# Designing a minibinder for bacterial acetylornithine aminotransferase

The target is a bacterial acetylornithine aminotransferase, possibly a single domain of it: MYFATNEFIKLSCEHGFLIYVDGFHSMNCVGGPIENEGRLKYIDGCTDSLLIPPVIKGDPCLNALYFPKETKQTFHTHPSFRLGVVLKGKGICEHQGGESDLIPGKVFMIPKDCEHRFQTDNSELVVVAFHPDSDYGPEHQDHPMINKTEIHGISAKNIKNIQTT

The starting minibinder is: SDDFADVRIYRSNRGRIILVVVISADVTVRKRDGELVIRSDRGSSLRFRVRDDDDVKIVIVIFGDDRFRFRIRPDDDDIRIRIR

Here is the predicted structure of the unmutated complex.
């Protein structure tokens, strides 16, 4: 189970983690259970799913990441840090400082611009990852509804004098 | 640190403070007068000075046993969610 809320809460759980984001207004949402497979293709045979999508690009968001057995990712970086927790399985994260073991309940952070890769051997790995600054999402200059609003057969995206500024 | 929680603090690219609390007990979370208070059912608490505004985002990932009892407590109401 996962949630986002702007309200006071009471949690009754054996294990979990809380992420507080200062100065950010979010919508209340509840989700789960987390699926067994990702809905989107990622890199190197991995998949992912959006759990709490950003309302607008740049907002904080939450994803699930799925690593099959015998995964060896290409080294890569992210433009903001990633905070993760291991839900299921086991693997390693290789980075500049060496290797970190990934087991259920492990909380880890990948710094901005830190080169890393995930690897699995005989086990799958499932991770939930928090992104403090999303790299995707709705934005004014590519508004999903404006593209499908038509005036005399012309998308409102191409008619600037009627758009809200 | 405390027996019920492990605390980590980060900063986003936009300068927002990201407080991460790994919890292992029942807790209540409230924000009043620029203070975030996380209180365990065992009497321990954590307190943090935060911005005194209405914008609060709490993202909670719950893992382990799927027999989980969850409450959302707005200002004056209990909301209980059971997973079976």

Every structure and outcome here comes from computation rather than measurement.

## S12->K/L36->V

What happens to predicted binding if we go with S12->K/L36->V in the binder? It gets weaker than in the parent sequence, meaning the best design so far. Binder S12 grazes target P132 and D133, while binder L36 rests on target Y20. The variant has no reliable placement, so we cannot tell whether the long lysine or the shorter valine is responsible.

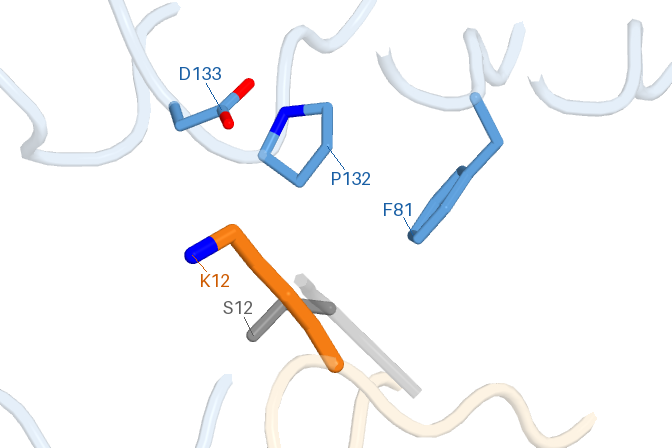
S12->K near target F81, P132 and D133, with the old side chain gray, the new one orange and target residues blue. The close-ups each come from a single predicted structure, whose polar contacts are dashed; only those that persist from model to model count as bonds in the text.

## L36->F/V61->L

Is predicted binding enhanced by L36->F/V61->L? No, it is diminished, and the binding position becomes uncertain. In the parent, binder V61 pairs its backbone with target F17 and nestles against F17, L62 and V128. Both substitutions add bulk, so crowding at either site is plausible.

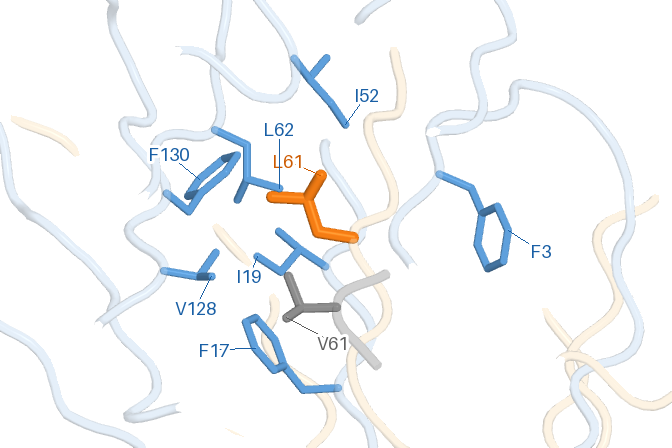
V61->L, overlaid on the parent's pose, with target F17, L62 and V128.

## I23->F

Does I23->F weaken or strengthen predicted binding? Neither; it holds steady, and the parent stays. The ring keeps isoleucine's contacts with target C13 and G16 and also reaches L11, F17 and L18. Touching more residues does not guarantee a gain.

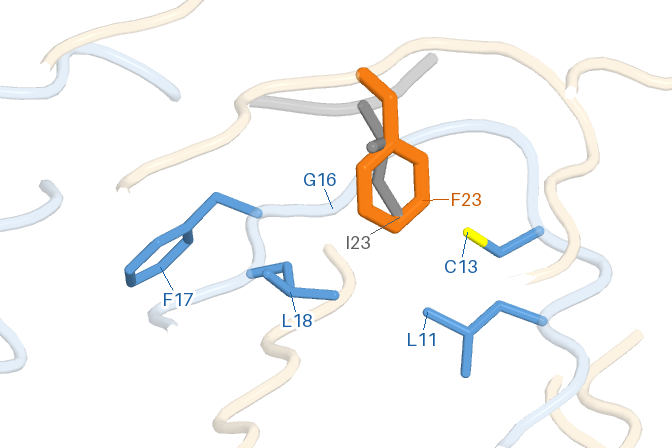
I23->F with target L11, C13, G16, F17 and L18.

## D75->E

What does D75->E do to modelled binding? Nothing really, so it is set aside. Neither acid makes lasting contact with the target from this binder loop, which probably explains the indifference.

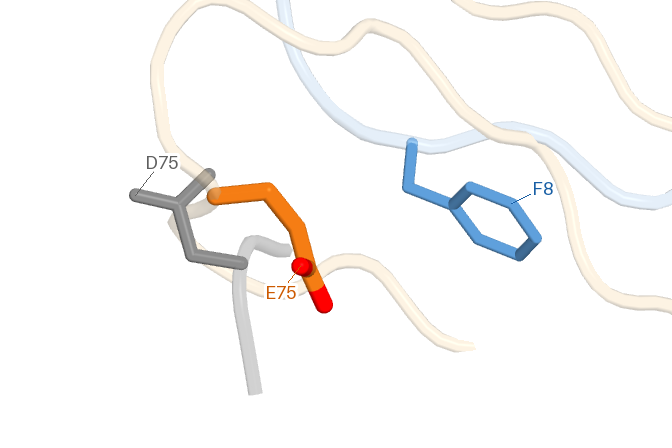
D75->E with target F8.

## R32->K

Is binding expected to improve with R32->K? No, it is essentially unaltered. Binder R32 only brushes target F8, and lysine keeps the charge but loses that touch. A salt bridge appears between binder R51 and target D22, without evident benefit. The parent stays.

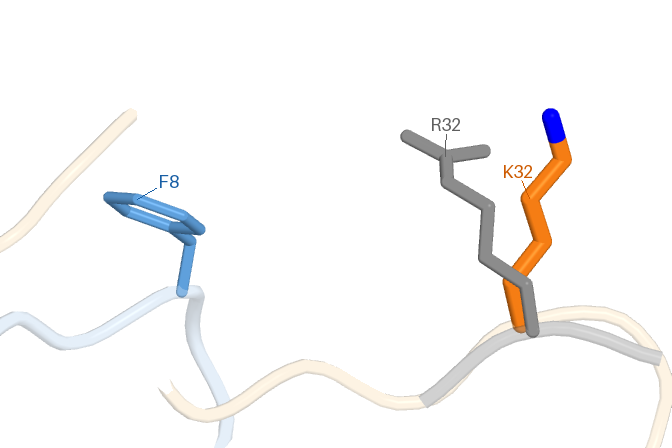
R32->K with target F8.

## L36->F/R51->H

Does L36->F/R51->H weaken or strengthen computed binding? It weakens it, leaving no dependable pose. Binder R51 lies against target D22 and hydrogen-bonds to it through the backbone. Histidine, shorter and mostly neutral, may suit that acid less well, but the accompanying change beside target Y20 could equally be the cause.

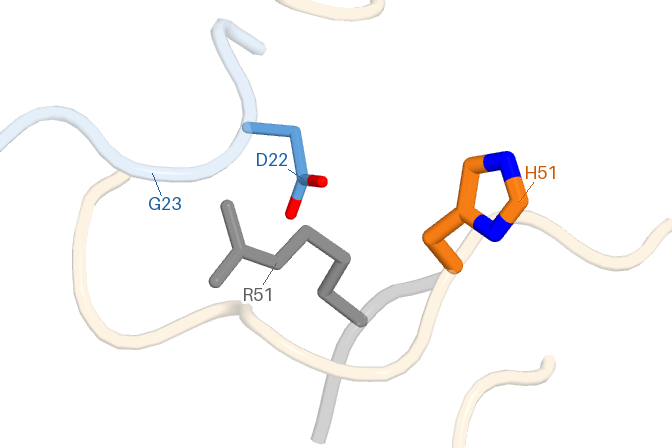
R51->H with target D22 and G23.

## I23->F/K57->E

What happens to predicted binding with I23->F/K57->E? It improves greatly, and this variant becomes the parent sequence. Binder F23 lies against target C13 through F17. Binder E57 keeps lysine's contacts with target F24 and S26 and its backbone bond to V21, adding packing on V21 and a backbone bond to F24.

Since I23->F alone changes little, K57->E probably drives the gain, perhaps helped by the ring. The glutamate forms no salt bridge, so better seating of its strand is a plausible explanation.

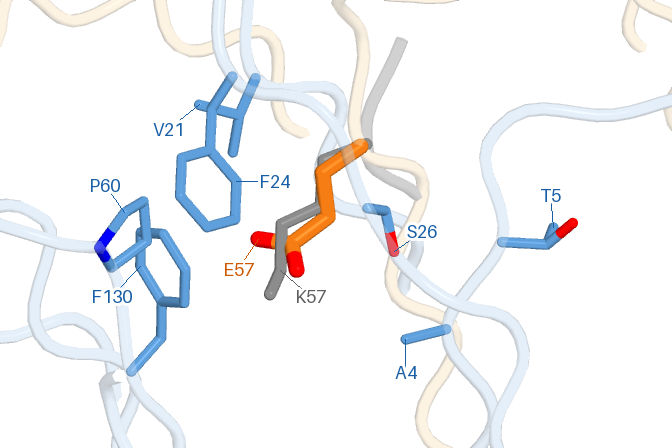
K57->E with target V21, F24 and S26.

## S12->D/D77->R

Is modelled binding enhanced by S12->D/D77->R? No, it is diminished. Binder D12 presses on target P132, but neighboring binder N13 loses its hold on target D133. Position 77 makes no stable contact either way. With the earlier lysine variant, this suggests that position 12 prefers a small, neutral side chain, though neither trial isolates it.

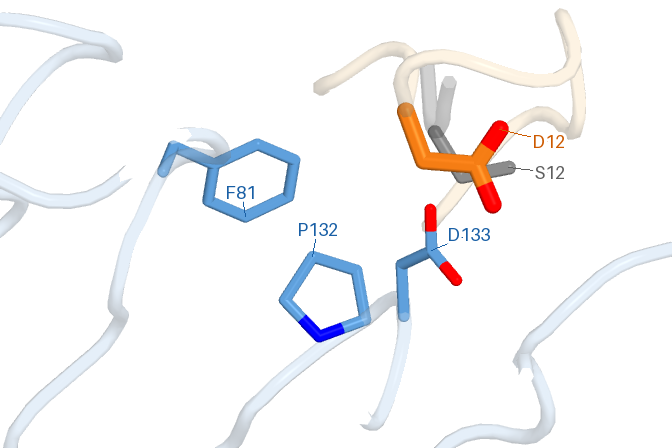
S12->D with target F81, P132 and D133.

## I38->Q/I81->M

Does I38->Q/I81->M weaken or strengthen predicted binding? It weakens it sharply, and no trustworthy pose remains. Binder I38 only skims target L18, and binder I81 skims target M1 and V30. Such light contacts do not explain the loss; these strand isoleucines may instead support the binder's fold.

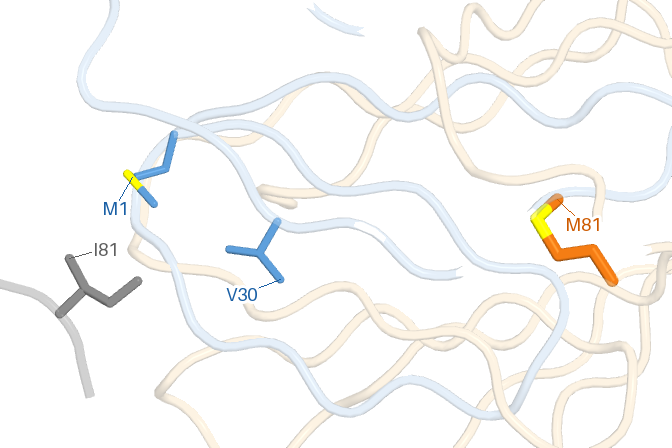
I81->M, overlaid on the parent's pose, with target M1 and V30.

## Y10->F/N13->D

How does computed binding respond to Y10->F/N13->D? It improves greatly, and both substitutions join the parent sequence. Without the hydroxyl, the binder's ring at position 10 extends its contacts from target F81 and M109 to L83 and V107, a greasy patch suited to phenylalanine.

Binder D13 hydrogen-bonds to the backbone of target F81, where asparagine bonded to P79. It also meets the positive target K112, which may offset the nearby negative D133. Binder S12 gains a hydrogen bond to target D133. Either substitution, or both, could account for the improvement.

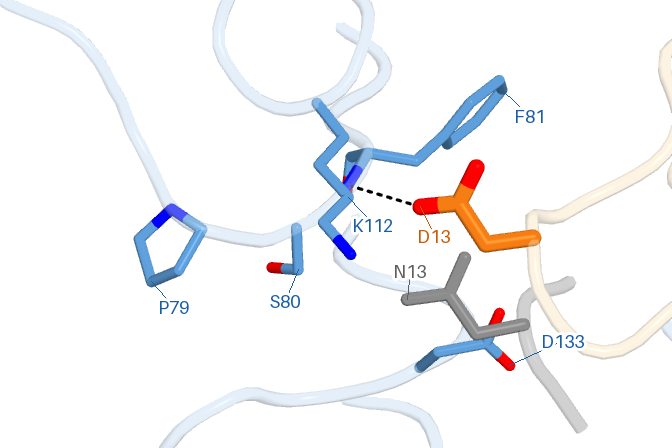
N13->D with target P79, F81, K112 and D133.

## R69->Y

Is predicted binding enhanced by R69->Y? No, it is about the same, and arginine stays. Both residues bond to target S12 backbone to backbone, an interaction that depends little on the side chain.

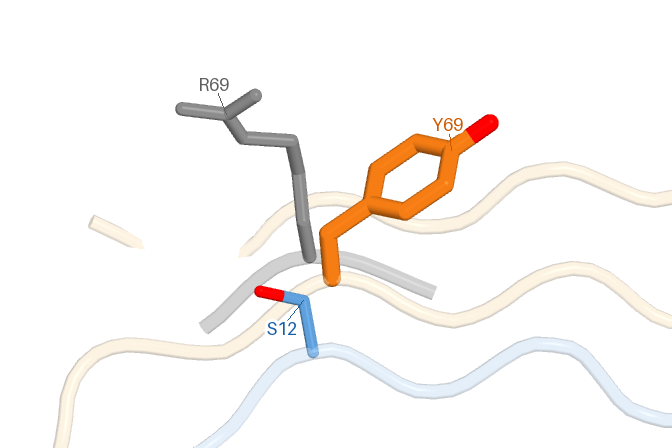
R69->Y with target S12.

## V61->F/I62->T

Is V61->F/I62->T expected to weaken or strengthen binding? It weakens it, and the binder shifts. In the parent, binder V61 and I62 pair with the backbones of target F17 and M1 while packing on F17, V128, F3 and C13. Neither replacement keeps a stable contact. Both larger residues tried at 61 accompany losses, hinting at tight space, but the polar threonine could also be responsible here.

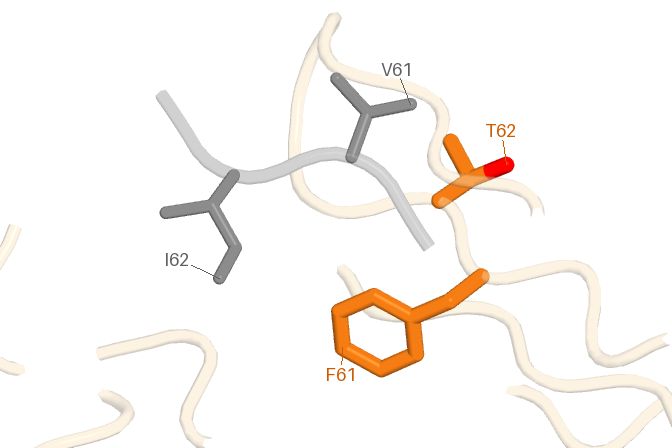
V61->F/I62->T, with the parent binder overlaid on the new pose and no target residue near enough to draw.

## F23->I/F63->M

What happens to modelled binding if we go with F23->I/F63->M? It is roughly unchanged, so both phenylalanines stay. Binder I23 gives up target F17. Binder M63 trades target G16 and L87 for P104 and G105, while keeping H15 and F17. Both positions retain their backbone bonds and seem to accept more than one hydrophobic shape.

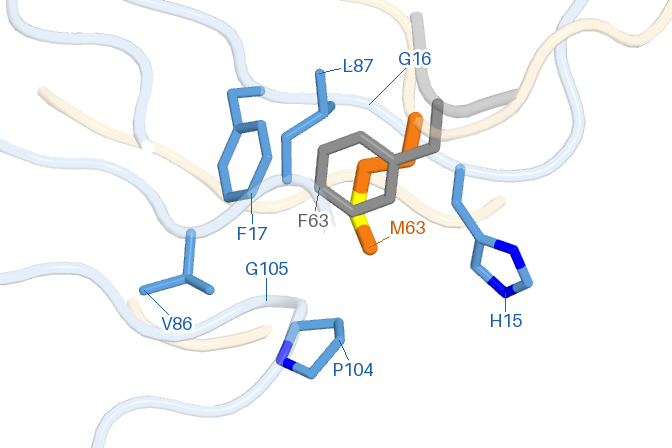
F63->M with target H15, G16, F17, L87, P104 and G105.

## L36->Y

Is computed binding enhanced by L36->Y? No, it is greatly diminished. Tyrosine still packs on target Y20, but binder I17 and R51 stop packing on nearby target D22. Every variant that replaces L36, with something smaller or larger, has lost ground. Although only this trial isolates the position, leucine's particular shape seems to matter.

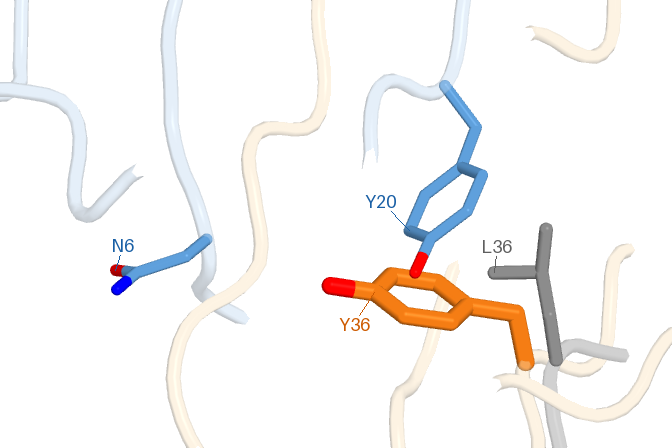
L36->Y with target N6 and Y20.

## P74->L

Does P74->L weaken or strengthen predicted binding? Neither; it is steady, and proline stays. This binder loop residue exchanges contact with target F8 for contact with N28, apparently an even trade.

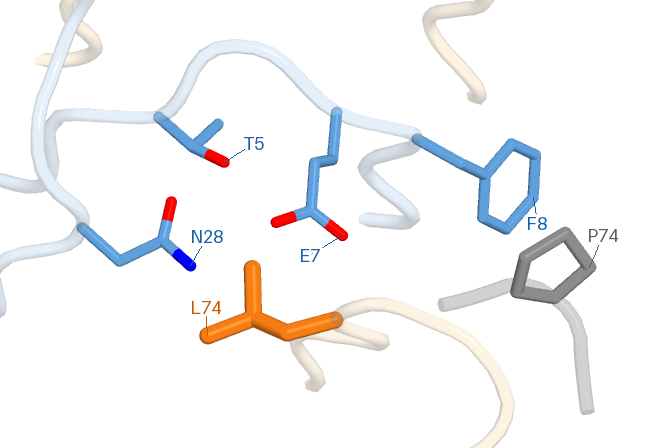
P74->L, with the parent binder overlaid on the new pose, near target F8 and N28.

## I72->Q

What does I72->Q do to predicted binding? It improves it, and Q72 enters the parent sequence. Isoleucine only grazes several target residues, including F8, I9 and N28. Glutamine packs on target I9 and hydrogen-bonds to the backbones of A4 and C29. Its amide probably helps by satisfying polar groups that a hydrocarbon side chain cannot.

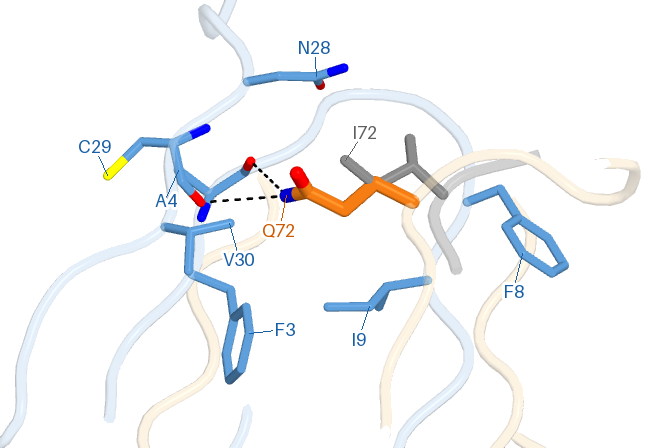
I72->Q with target A4, F8, I9, N28 and C29.

## L19->Y

Is binding expected to be enhanced by L19->Y? No, it is greatly diminished, and leucine stays. Tyrosine preserves the backbone pairing and packing with target Y20. However, binder R16 loses hydrogen bonds to target G23 and G58, and binder I17 loses one to target D22. As at position 36, a bulky ring beside target Y20 may unsettle neighboring contacts.

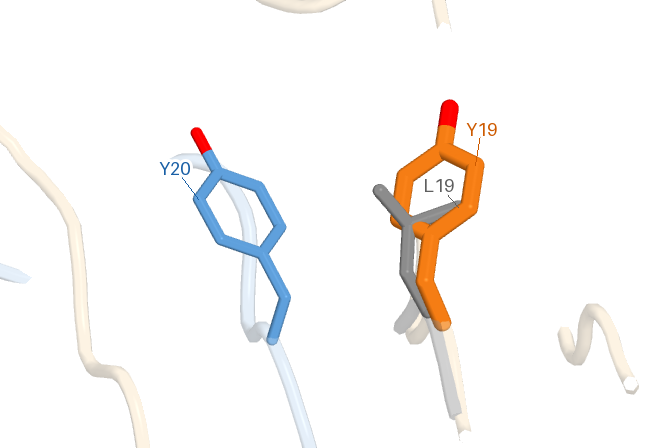
L19->Y with target Y20.

## The resulting design

The best design carries Y10->F/N13->D/I23->F/K57->E/I72->Q and is predicted to bind far better than the starting one, with a confidently modelled interface.

Its sequence is: SDDFADVRIFRSDRGRIILVVVFSADVTVRKRDGELVIRSDRGSSLRFRVRDDDDVEIVIVIFGDDRFRFRQRPDDDDIRIRIR

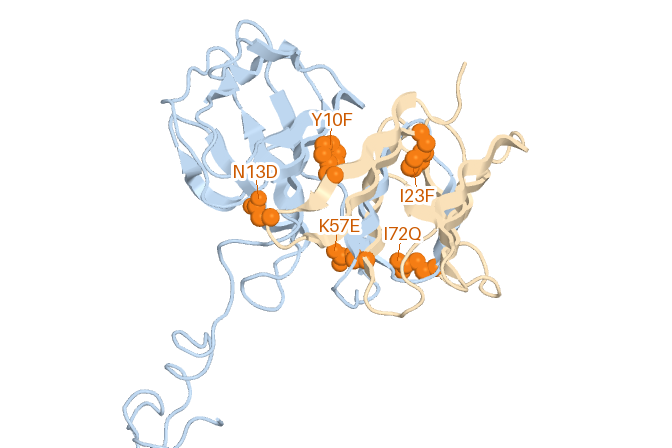
The whole final complex, with the target pale blue, the binder pale orange and side chains that differ from the start as orange spheres.

## What the predictions favor

The predictions favor a binder that pairs its strands with the target's. Binder residues 17–23 and 57–63 bond to either side of the target strand running from H15 to D22. The latter stretch also pairs with target M1–T5, while binder 27–31 and 69–71 flank target E7–S12.

Along these strands, the favored side chains are largely hydrophobic: leucines at binder 19 and 36 against target Y20, valine at 61 against target F17 and V128, and isoleucine at 62 against target F3 and C13. Phenylalanine at binder 10 suits the patch formed by target F81, L83, V107 and M109, while binder 23 and 63 allow some hydrophobic variety.

Polar residues are favored where they find partners: glutamate at binder 57 by target S26, aspartate at 13 by target K112 and the F81 backbone, and glutamine at 72 by the target A4 and C29 backbones. Of these, only the glutamine is tested alone.

The clearest thing to avoid is tyrosine at binder 19 or 36. Paired substitutions also argue, less firmly, against charge at 12, extra bulk at 61, threonine at 62, histidine at 51, and replacing the isoleucines at 38 and 81. The changes tried at binder 32, 69, 74 and 75 make little difference to predicted binding.